Designing a minibinder against Elongin-A

The target is Elongin-A from the NPAAA clade of legumes, possibly a single domain of it: MMRRDQIRAHKRPTPTLVDLCVQKVIHNVRYLGNVGSFDQHMLEQILPHCTADQLMHVEKSTKGRDLSPVTDKLWKKFFEKQFGTNSTDEVIKRMKEKRVSFRWMQLFESLMGK
The starting design is a minibinder of 65 residues: MKVSEKEYKYAAKYIYFFVVQGGYMSEDEFIKLVKEFAKTVKNQEEAVKKAEELFKEVEKARKKR

In silico complex, binder last:
């Protein structure tokens, strides 16, 4: 039922050590704050599981490190979910035309905060 | 199935986050834990069992906060 679909979307039901650890961190992403010391591959494994609010908290809690190499793609997805593919495509087109690169987090926060 | 050195290093980084950054133990205590874990764990099943026990202890301590 649901478990068969989960198995097909994930690997075998018998976890490795890393699979267990990643799942435990994923289940506890609400406790994430400063992640400045995390390796990029760790961030890539866990941050996609944050809600927009949780990810914003991580971004604002993390000092001394630019998370955008990992998170900008996630903010683009959040933007697309919130405002639609057409709006997302228009932002991409405008950035290309003006030869600028805005962070998707800032766009998302600006539009949601209003 | 055995736990490779690479896999063990990645798991230790996730465990570090869970136990040290969460305030359950000090970094020195974590280093001792990892060294003892490395000596006693021979396969994935033992590693998973020990990690589950550790995660349960941490979650239990968090609920008492």
């Amino acid at each position: 039922m649901m478990r068969r679909d989960q198995i097909r979307a994930h690997k075998r039901p018998t976890p490795t050590l890393v699979d267990l650890c990643v799942q435990k961190v994923i289940h506890n992403v609400r406790y994430l704050g400063n992640v400045g010391s995390f390796d990029q591959h760790m961030l890539e494994q866990i941050l996609p599981h944050c809600t927009a609010d949780q990810l914003m908290h991580v971004e604002k809690s993390t000092k001394g490190r630019d998370l955008s190499p990992v998170t900008d793609k996630l903010w683009k997805k959040f933007f697309e979910k919130q405002f639609g593919t057409n709006s997302t495509d228009e932002v991409i087109k405008r950035m290309k035309e003006k030869r600028v690169s805005f962070r998707w987090m800032q766009l998302f926060e600006s539009l949601m905060g209003k | 199935m055995k736990v490779s050195e690479k896999e063990y290093k990645y798991a230790a980084k996730y465990i570090y986050f869970f136990v040290v950054q969460g305030g359950y133990m000090s970094e020195d205590e974590f280093i001792k834990l990892v060294k003892e874990f490395a000596k006693t764990v021979k396969n994935q099943e033992e590693a998973v069992k020990k990690a589950e026990e550790l995660f349960k202890e941490v979650e239990k301590a968090r609920k008492k906060r």
Every structure and every binding outcome described here was computed by a structure prediction model; none was measured in a laboratory.

1. Q: For my report I need a short answer, if you would be so kind: what is the expected effect on binding of making F17M and Q21A together, both on helix 1 of the starting design?
A: Expected to enhance binding, and by a wide margin. In the starting design, binder F17 lies against target V25, L32 and F38, while the Q21 side chain hydrogen-bonds to the backbone of target N34. M17 keeps all three of F17's contacts and adds M42 and I46. At A21, the binder's backbone now hydrogen-bonds to the backbone of G33, and the side chain meets F38. Methionine's long, flexible side chain probably suits this greasy pocket, but the two mutations share the credit. Both are carried forward.

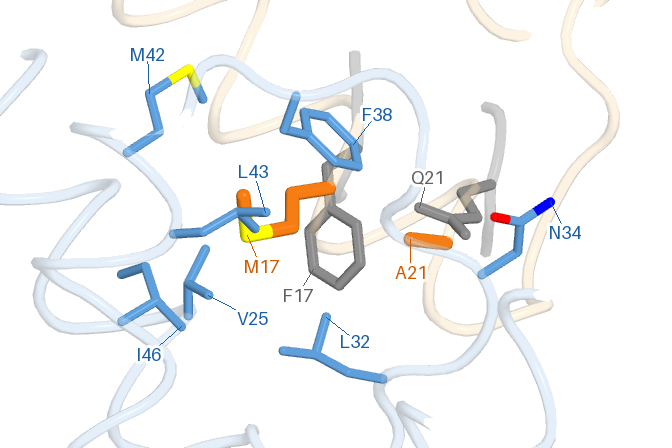
Close-up of F17M and Q21A, with the old side chains in gray, the new ones in orange, and target residues V25, L32, N34, F38, M42, L43 and I46 in blue. Dashes in these pictures mark polar contacts in a single prediction; a bond that most other predictions lack is treated as absent in the text.

2. Q: Claim: the variant with M17L and A21E on helix 1, plus K56E and R62L on helix 3, and the best design so far bind the target about equally. True or false?
A: False; the variant is predicted to bind far worse. L17 holds on to target L32 and F38 and reaches V35, but loses V25, M42 and I46. E21 only grazes N34, and the backbone hydrogen bond to G33 is gone. L62 still touches Y31, as R62 did, and residue 56 has no steady contact either way. Elsewhere, binder K13 loses its salt bridge with target D39. The shorter leucine may fill the pocket less well, though four mutations made together cannot be told apart. None is kept.

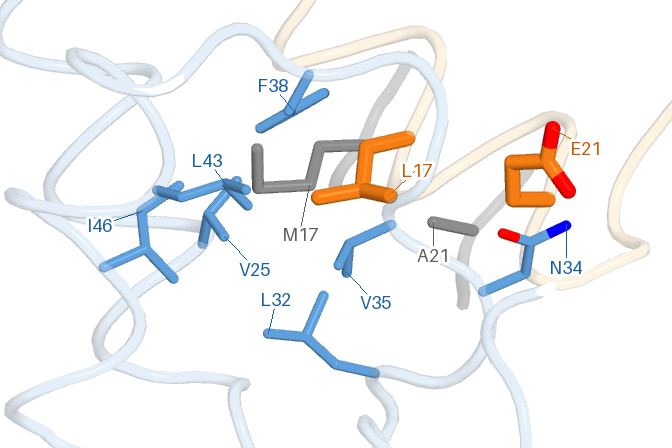
Close-up of M17L and A21E, with target residues V25, L32, N34, V35, F38, L43 and I46.

3. Q: Could you possibly give me your verdict on R62F, near the end of helix 3: a help, a hindrance, or neither for binding the target?
A: A hindrance, and a large one by the model's reckoning. In the best design so far, binder R62 rests on target Y31. With F62, the model no longer settles on a trustworthy placement of the binder, so there are no new contacts to read. Losing arginine's positive charge and polarity may matter here, but the contacts alone do not show why. R62 stays.

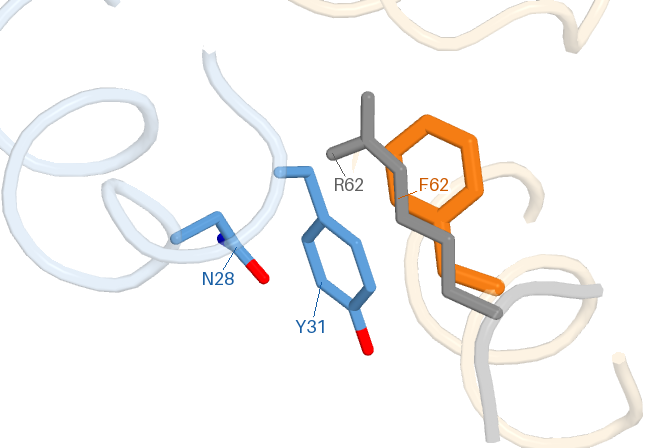
Close-up of R62F, with target residues N28 and Y31.

4. Q: What, is the expected effect on binding of V3I, in the loop ahead of helix 1?
A: Expected to enhance binding. Binder V3 only just reaches target L17, and I3 does the same. Isoleucine is slightly larger and greasier than valine, which could help a little beside a leucine, but the contacts do not really explain the gain. I3 is carried forward.

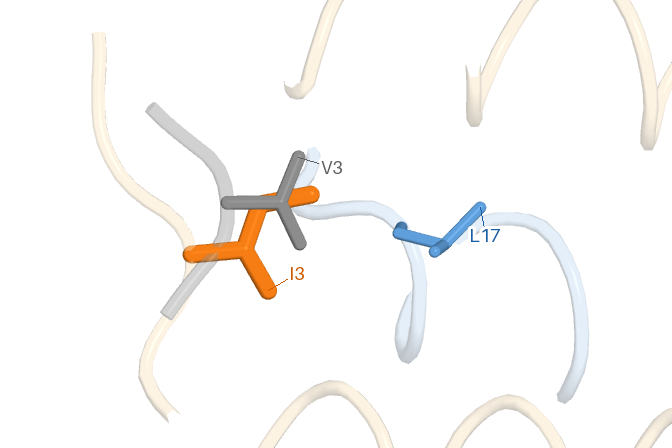
Close-up of V3I, with target residue L17.

5. Q: Claim: the V48I variant, changed on helix 3, and the best design so far bind the target about equally. True or false?
A: True, about equally, as far as the model can tell. Binder V48 sits against target L17; I48 keeps that contact and adds L20. The two side chains are both greasy and close in size, which probably explains why the swap matters so little on its own. V48 stays for now.

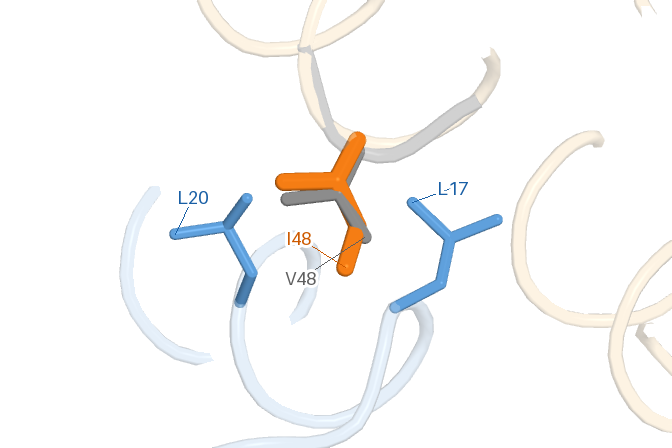
Close-up of V48I, with target residues L17 and L20.

6. Q: R62F comes up again, this time with I3 in place. Would you call it a help, a hindrance, or neither for binding the target?
A: A hindrance, again predicted to be large. Here binder R62 hydrogen-bonds to target N28 and lies against Y31. F62 keeps Y31 but gives up the hydrogen bond, which its side chain cannot make. That loss may be part of the cost. A few small contacts appear elsewhere, among them Q44 with T16 and A47 with L17, without rescuing the prediction. R62 stays.

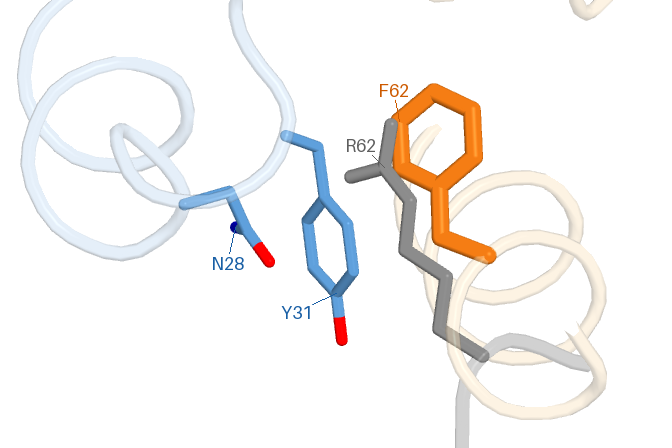
Close-up of R62F, with target residues N28 and Y31.

7. Q: What is the expected effect on binding of four mutations at once: Y10L on helix 1, with A51K, F55L and E59T on helix 3?
A: Expected to diminish binding severely. Before the change, binder Y10 touches target H41, A51 only skims L17, F55 covers C21 and K24, and E59 forms a salt bridge with K24 and a hydrogen bond to N28. Afterwards the model finds no placement it trusts. Threonine has no charge with which to answer K24, a plausible part of the trouble, but the step cannot say which mutation does the harm. All four are dropped.

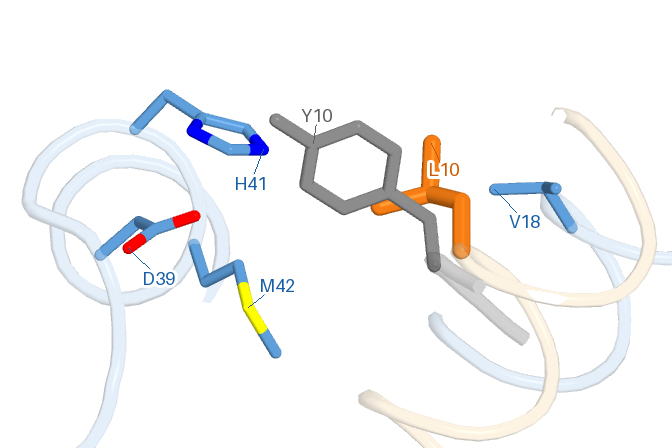
Close-up of Y10L, with target residues V18, D39, H41 and M42.

8. Q: Claim: with Y16M on helix 1, the variant and the best design so far bind the target about equally. True or false?
A: False; the variant is predicted to bind better. Binder Y16 touches target F38, and M16 touches the same residue, so the list of contacts does not account for the gain. One possibility is that flexible, greasy methionine suits the phenylalanine better than tyrosine with its polar hydroxyl. M16 is carried forward.

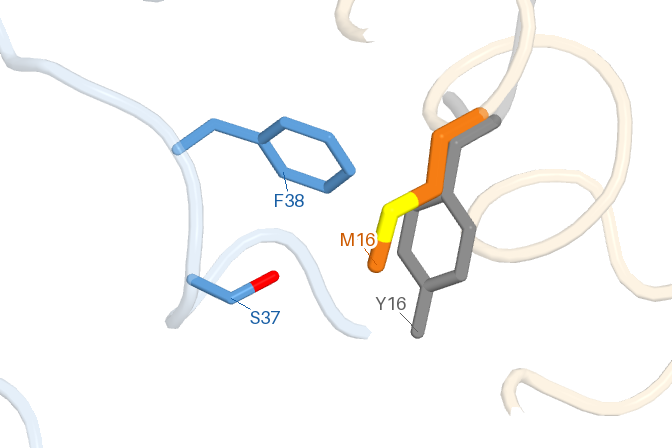
Close-up of Y16M, with target residues S37 and F38.

9. Q: Could you give me your verdict on Y8I and K13E on helix 1, combined with E52F and E59R on helix 3: a help, a hindrance, or neither?
A: A hindrance, and predicted to be a heavy one. In the best design so far, binder K13 pairs with target D39 and E59 pairs with target K24, each a salt bridge between opposite charges. K13E and E59R set like charges against each other at both places, which probably hurts. Y8 has no steady contact and E52 scarcely meets L20. No reliable placement emerges for the variant, and the four mutations cannot be separated. None is kept.

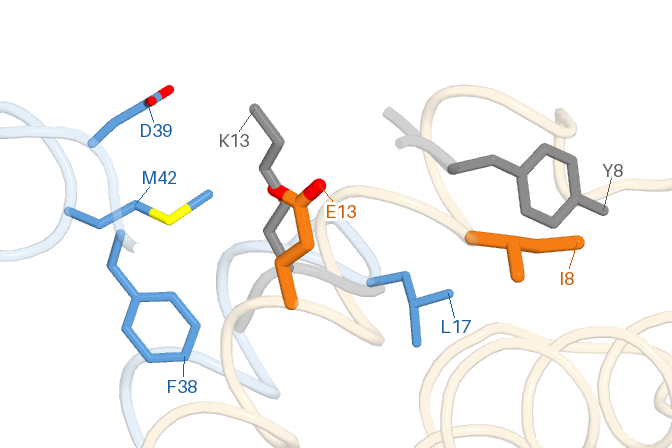
Close-up of K13E and Y8I, with target residues L17, F38, D39 and M42.

10. Q: Now that M16 is in place, what is the expected effect of R62F on binding?
A: Expected to diminish binding, once more by a wide margin. F62 still lies on target Y31, but the hydrogen bond from R62 to N28 is lost. Contacts also disappear on helix 1: Y14 with V25, F18 with K24, and A21 with F38. As before, the missing polar contact may contribute. R62 stays in this background.

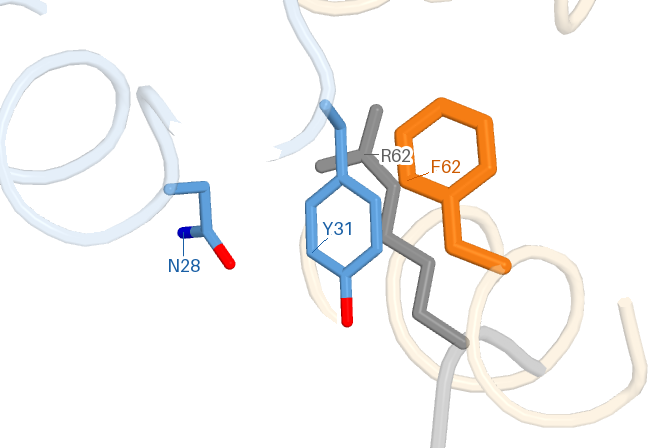
Close-up of R62F, with target residues N28 and Y31.

11. Q: Claim: the F18L variant, changed on helix 1, and the best design so far bind the target about equally. True or false?
A: False; the variant is predicted to bind far worse. Binder F18 lies against target K24, V25 and N28, whereas L18 holds only N28. Leucine is smaller and lacks the aromatic ring, so it probably covers less of this patch when nothing around it changes. Contacts from A21, V48 and E59 to the target thin out as well. F18 stays.

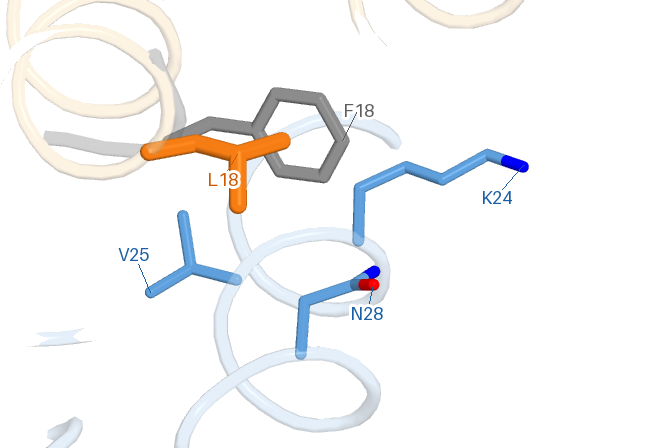
Close-up of F18L, with target residues K24, V25 and N28.

12. Q: Would A21Q on helix 1, which restores the starting residue at that position, be a help, a hindrance, or neither?
A: A hindrance, with a large predicted loss. At A21 the binder's backbone bonds to the backbone of target G33, and the small side chain rests on F38. With Q21 the model cannot place the binder dependably. Glutamine is bulkier and polar, so it may fit poorly here now that M17 is its neighbor on the helix. Because this mutation is tested alone, it does show that alanine matters in this background. A21 stays.

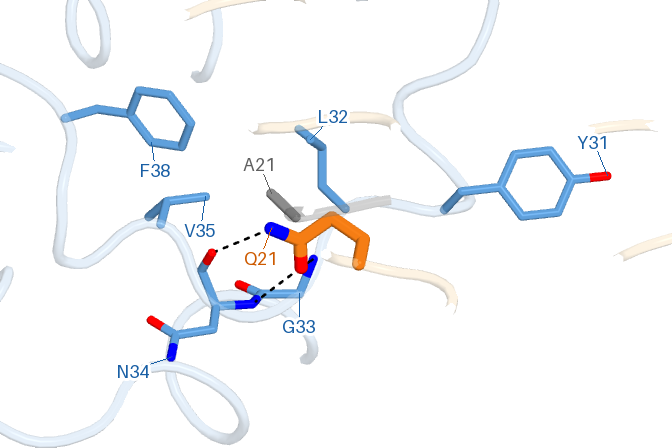
Close-up of A21Q, with target residues Y31, L32, G33, N34, V35 and F38.

13. Q: What is the expected effect on binding of combining F18L on helix 1 with V48I, E52Q and R62F on helix 3?
A: Expected to enhance binding. Binder L18 touches target V25 and N28, I48 keeps L17, and Q52 just brushes L20, as E52 did. F62 now meets both N28 and Y31, and E59 gains a contact with N28. A21 loses its touch on F38. F18L and R62F were each predicted to be harmful alone, so their effect seems to depend on the company they keep; perhaps the smaller leucine and the aromatic ring compensate for each other. The pair was not tested without the other two, so that remains a guess. All four are carried forward.

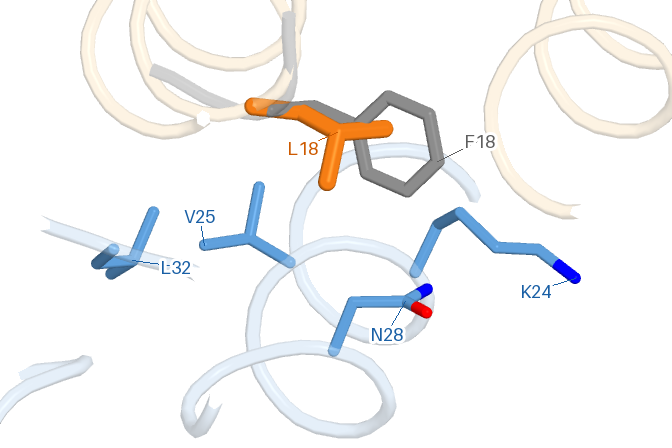
Close-up of F18L, with target residues K24, V25, N28 and L32.

14. Q: Claim: the M17D variant and the best design so far bind the target about equally. True or false?
A: False; the variant is predicted to bind far worse. Binder M17, on helix 1, sits among target V25, L32, F38, M42 and I46, all greasy. Aspartate is short and negatively charged, and such a pocket offers it little, which likely explains why the model finds no convincing placement. M17 stays.

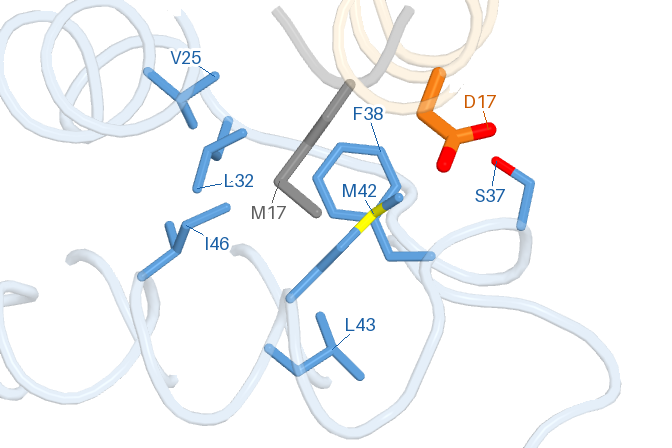
Close-up of M17D, with target residues V25, L32, S37, F38, M42, L43 and I46.

15. Q: What is your verdict on E7S, near the start of helix 1: a help, a hindrance, or neither for binding the target?
A: A hindrance, and predicted to be a large one. The side chain of binder E7 hydrogen-bonds to the backbone of target L17 and also touches T16 and V18. Serine is polar too, but shorter and uncharged, so it probably cannot do the same work. The variant is left without a dependable placement. E7 stays.

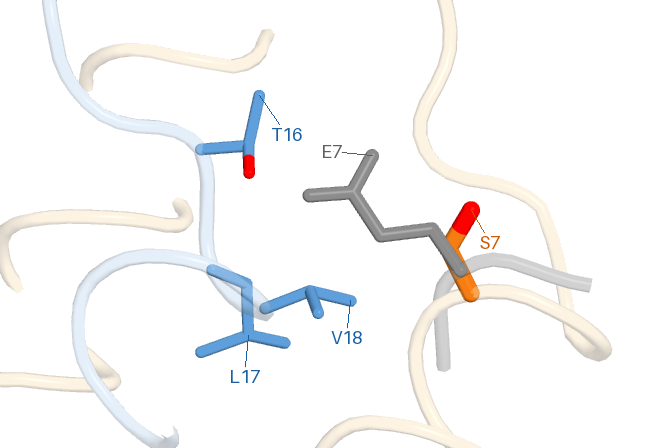
Close-up of E7S, with target residues T16, L17 and V18.

16. Q: What is the expected effect on binding of E59D, on helix 3?
A: Expected to have no real effect. Binder E59 forms a salt bridge with target K24, hydrogen-bonds to N28 and lies against both. The shorter D59 keeps only the salt bridge, while L18 picks up a contact with K24. Keeping the negative charge opposite the lysine is probably what holds the prediction level. E59 stays, as the swap brings no gain.

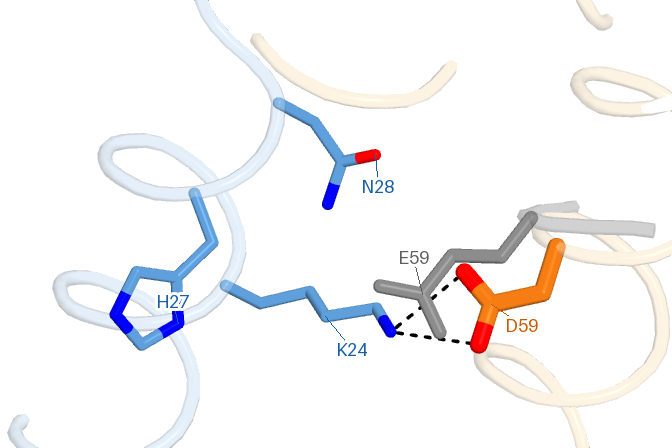
Close-up of E59D, with target residues K24, H27 and N28.

17. Q: Claim: the variant with A21D on helix 1 and I48V, F55W and F62I on helix 3 binds the target about as well as the best design so far. True or false?
A: False; the variant is predicted to bind far worse. D21 barely meets target N34 and S37, and the backbone bond to G33 is lost. V48 trades L17 for L20. W55 keeps K24 and gains N28, but gives up L20 and C21. I62 keeps Y31 and loses N28. The charged, larger aspartate is a likely contributor, though the four mutations cannot be judged separately. None is kept.

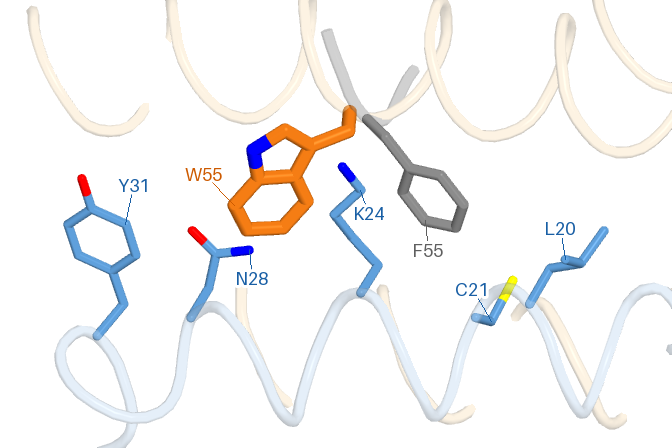
Close-up of F55W, with target residues L20, C21, K24, N28 and Y31.

The best design overall is the one reached in step 13, carrying V3I, Y16M, F17M, F18L, Q21A, V48I, E52Q and R62F. It is predicted to bind far better than the starting design, though whether it truly binds is unknown.
Final design: MKISEKEYKYAAKYIMMLVVAGGYMSEDEFIKLVKEFAKTVKNQEEAIKKAQELFKEVEKAFKKR

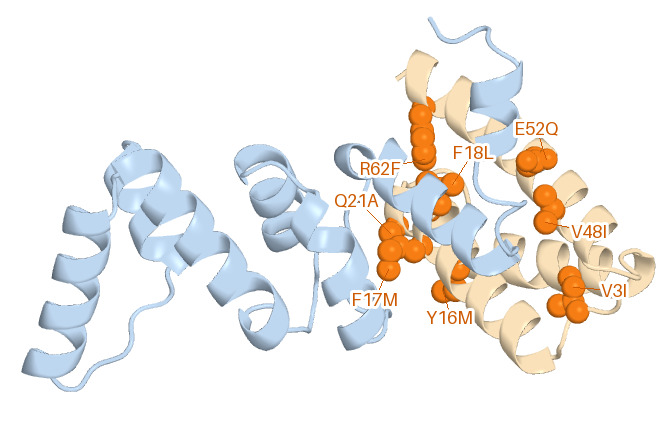
The whole final complex, with the target in pale blue, the binder in pale orange, and the side chains that differ from the start as orange spheres.

Q: What, then, does this target want from a binder?
A: The predictions favor two helices, each pairing greasy contacts with a few well-placed charges. On helix 1, position 17 wants a long, greasy side chain: methionine does best, aspartate fails alone, and leucine fails in company. Position 21 wants to stay small: glutamine fails alone, and glutamate and aspartate fail within groups. E7 should stay, since serine fails. K13 faces D39, so a positive charge makes sense, though its reversal was tested only in a group. Methionine is preferred to tyrosine at 16. Y14, never mutated, touches V18, C21, V22, M42 and I46 in the final design.

On helix 3, position 59 wants a negative charge facing K24, and glutamate and aspartate serve about equally. F55 covers L20, C21 and K24; leucine and tryptophan there appear only in failed groups, so an aromatic ring is a sensible default, not a proven need. Position 48 accepts valine or isoleucine. Positions 18 and 62 are best considered together: leucine and phenylalanine there are favored only in the step 13 combination. What to avoid is a charge in the greasy pocket around M17, bulk at 21, and like charges facing D39 or K24.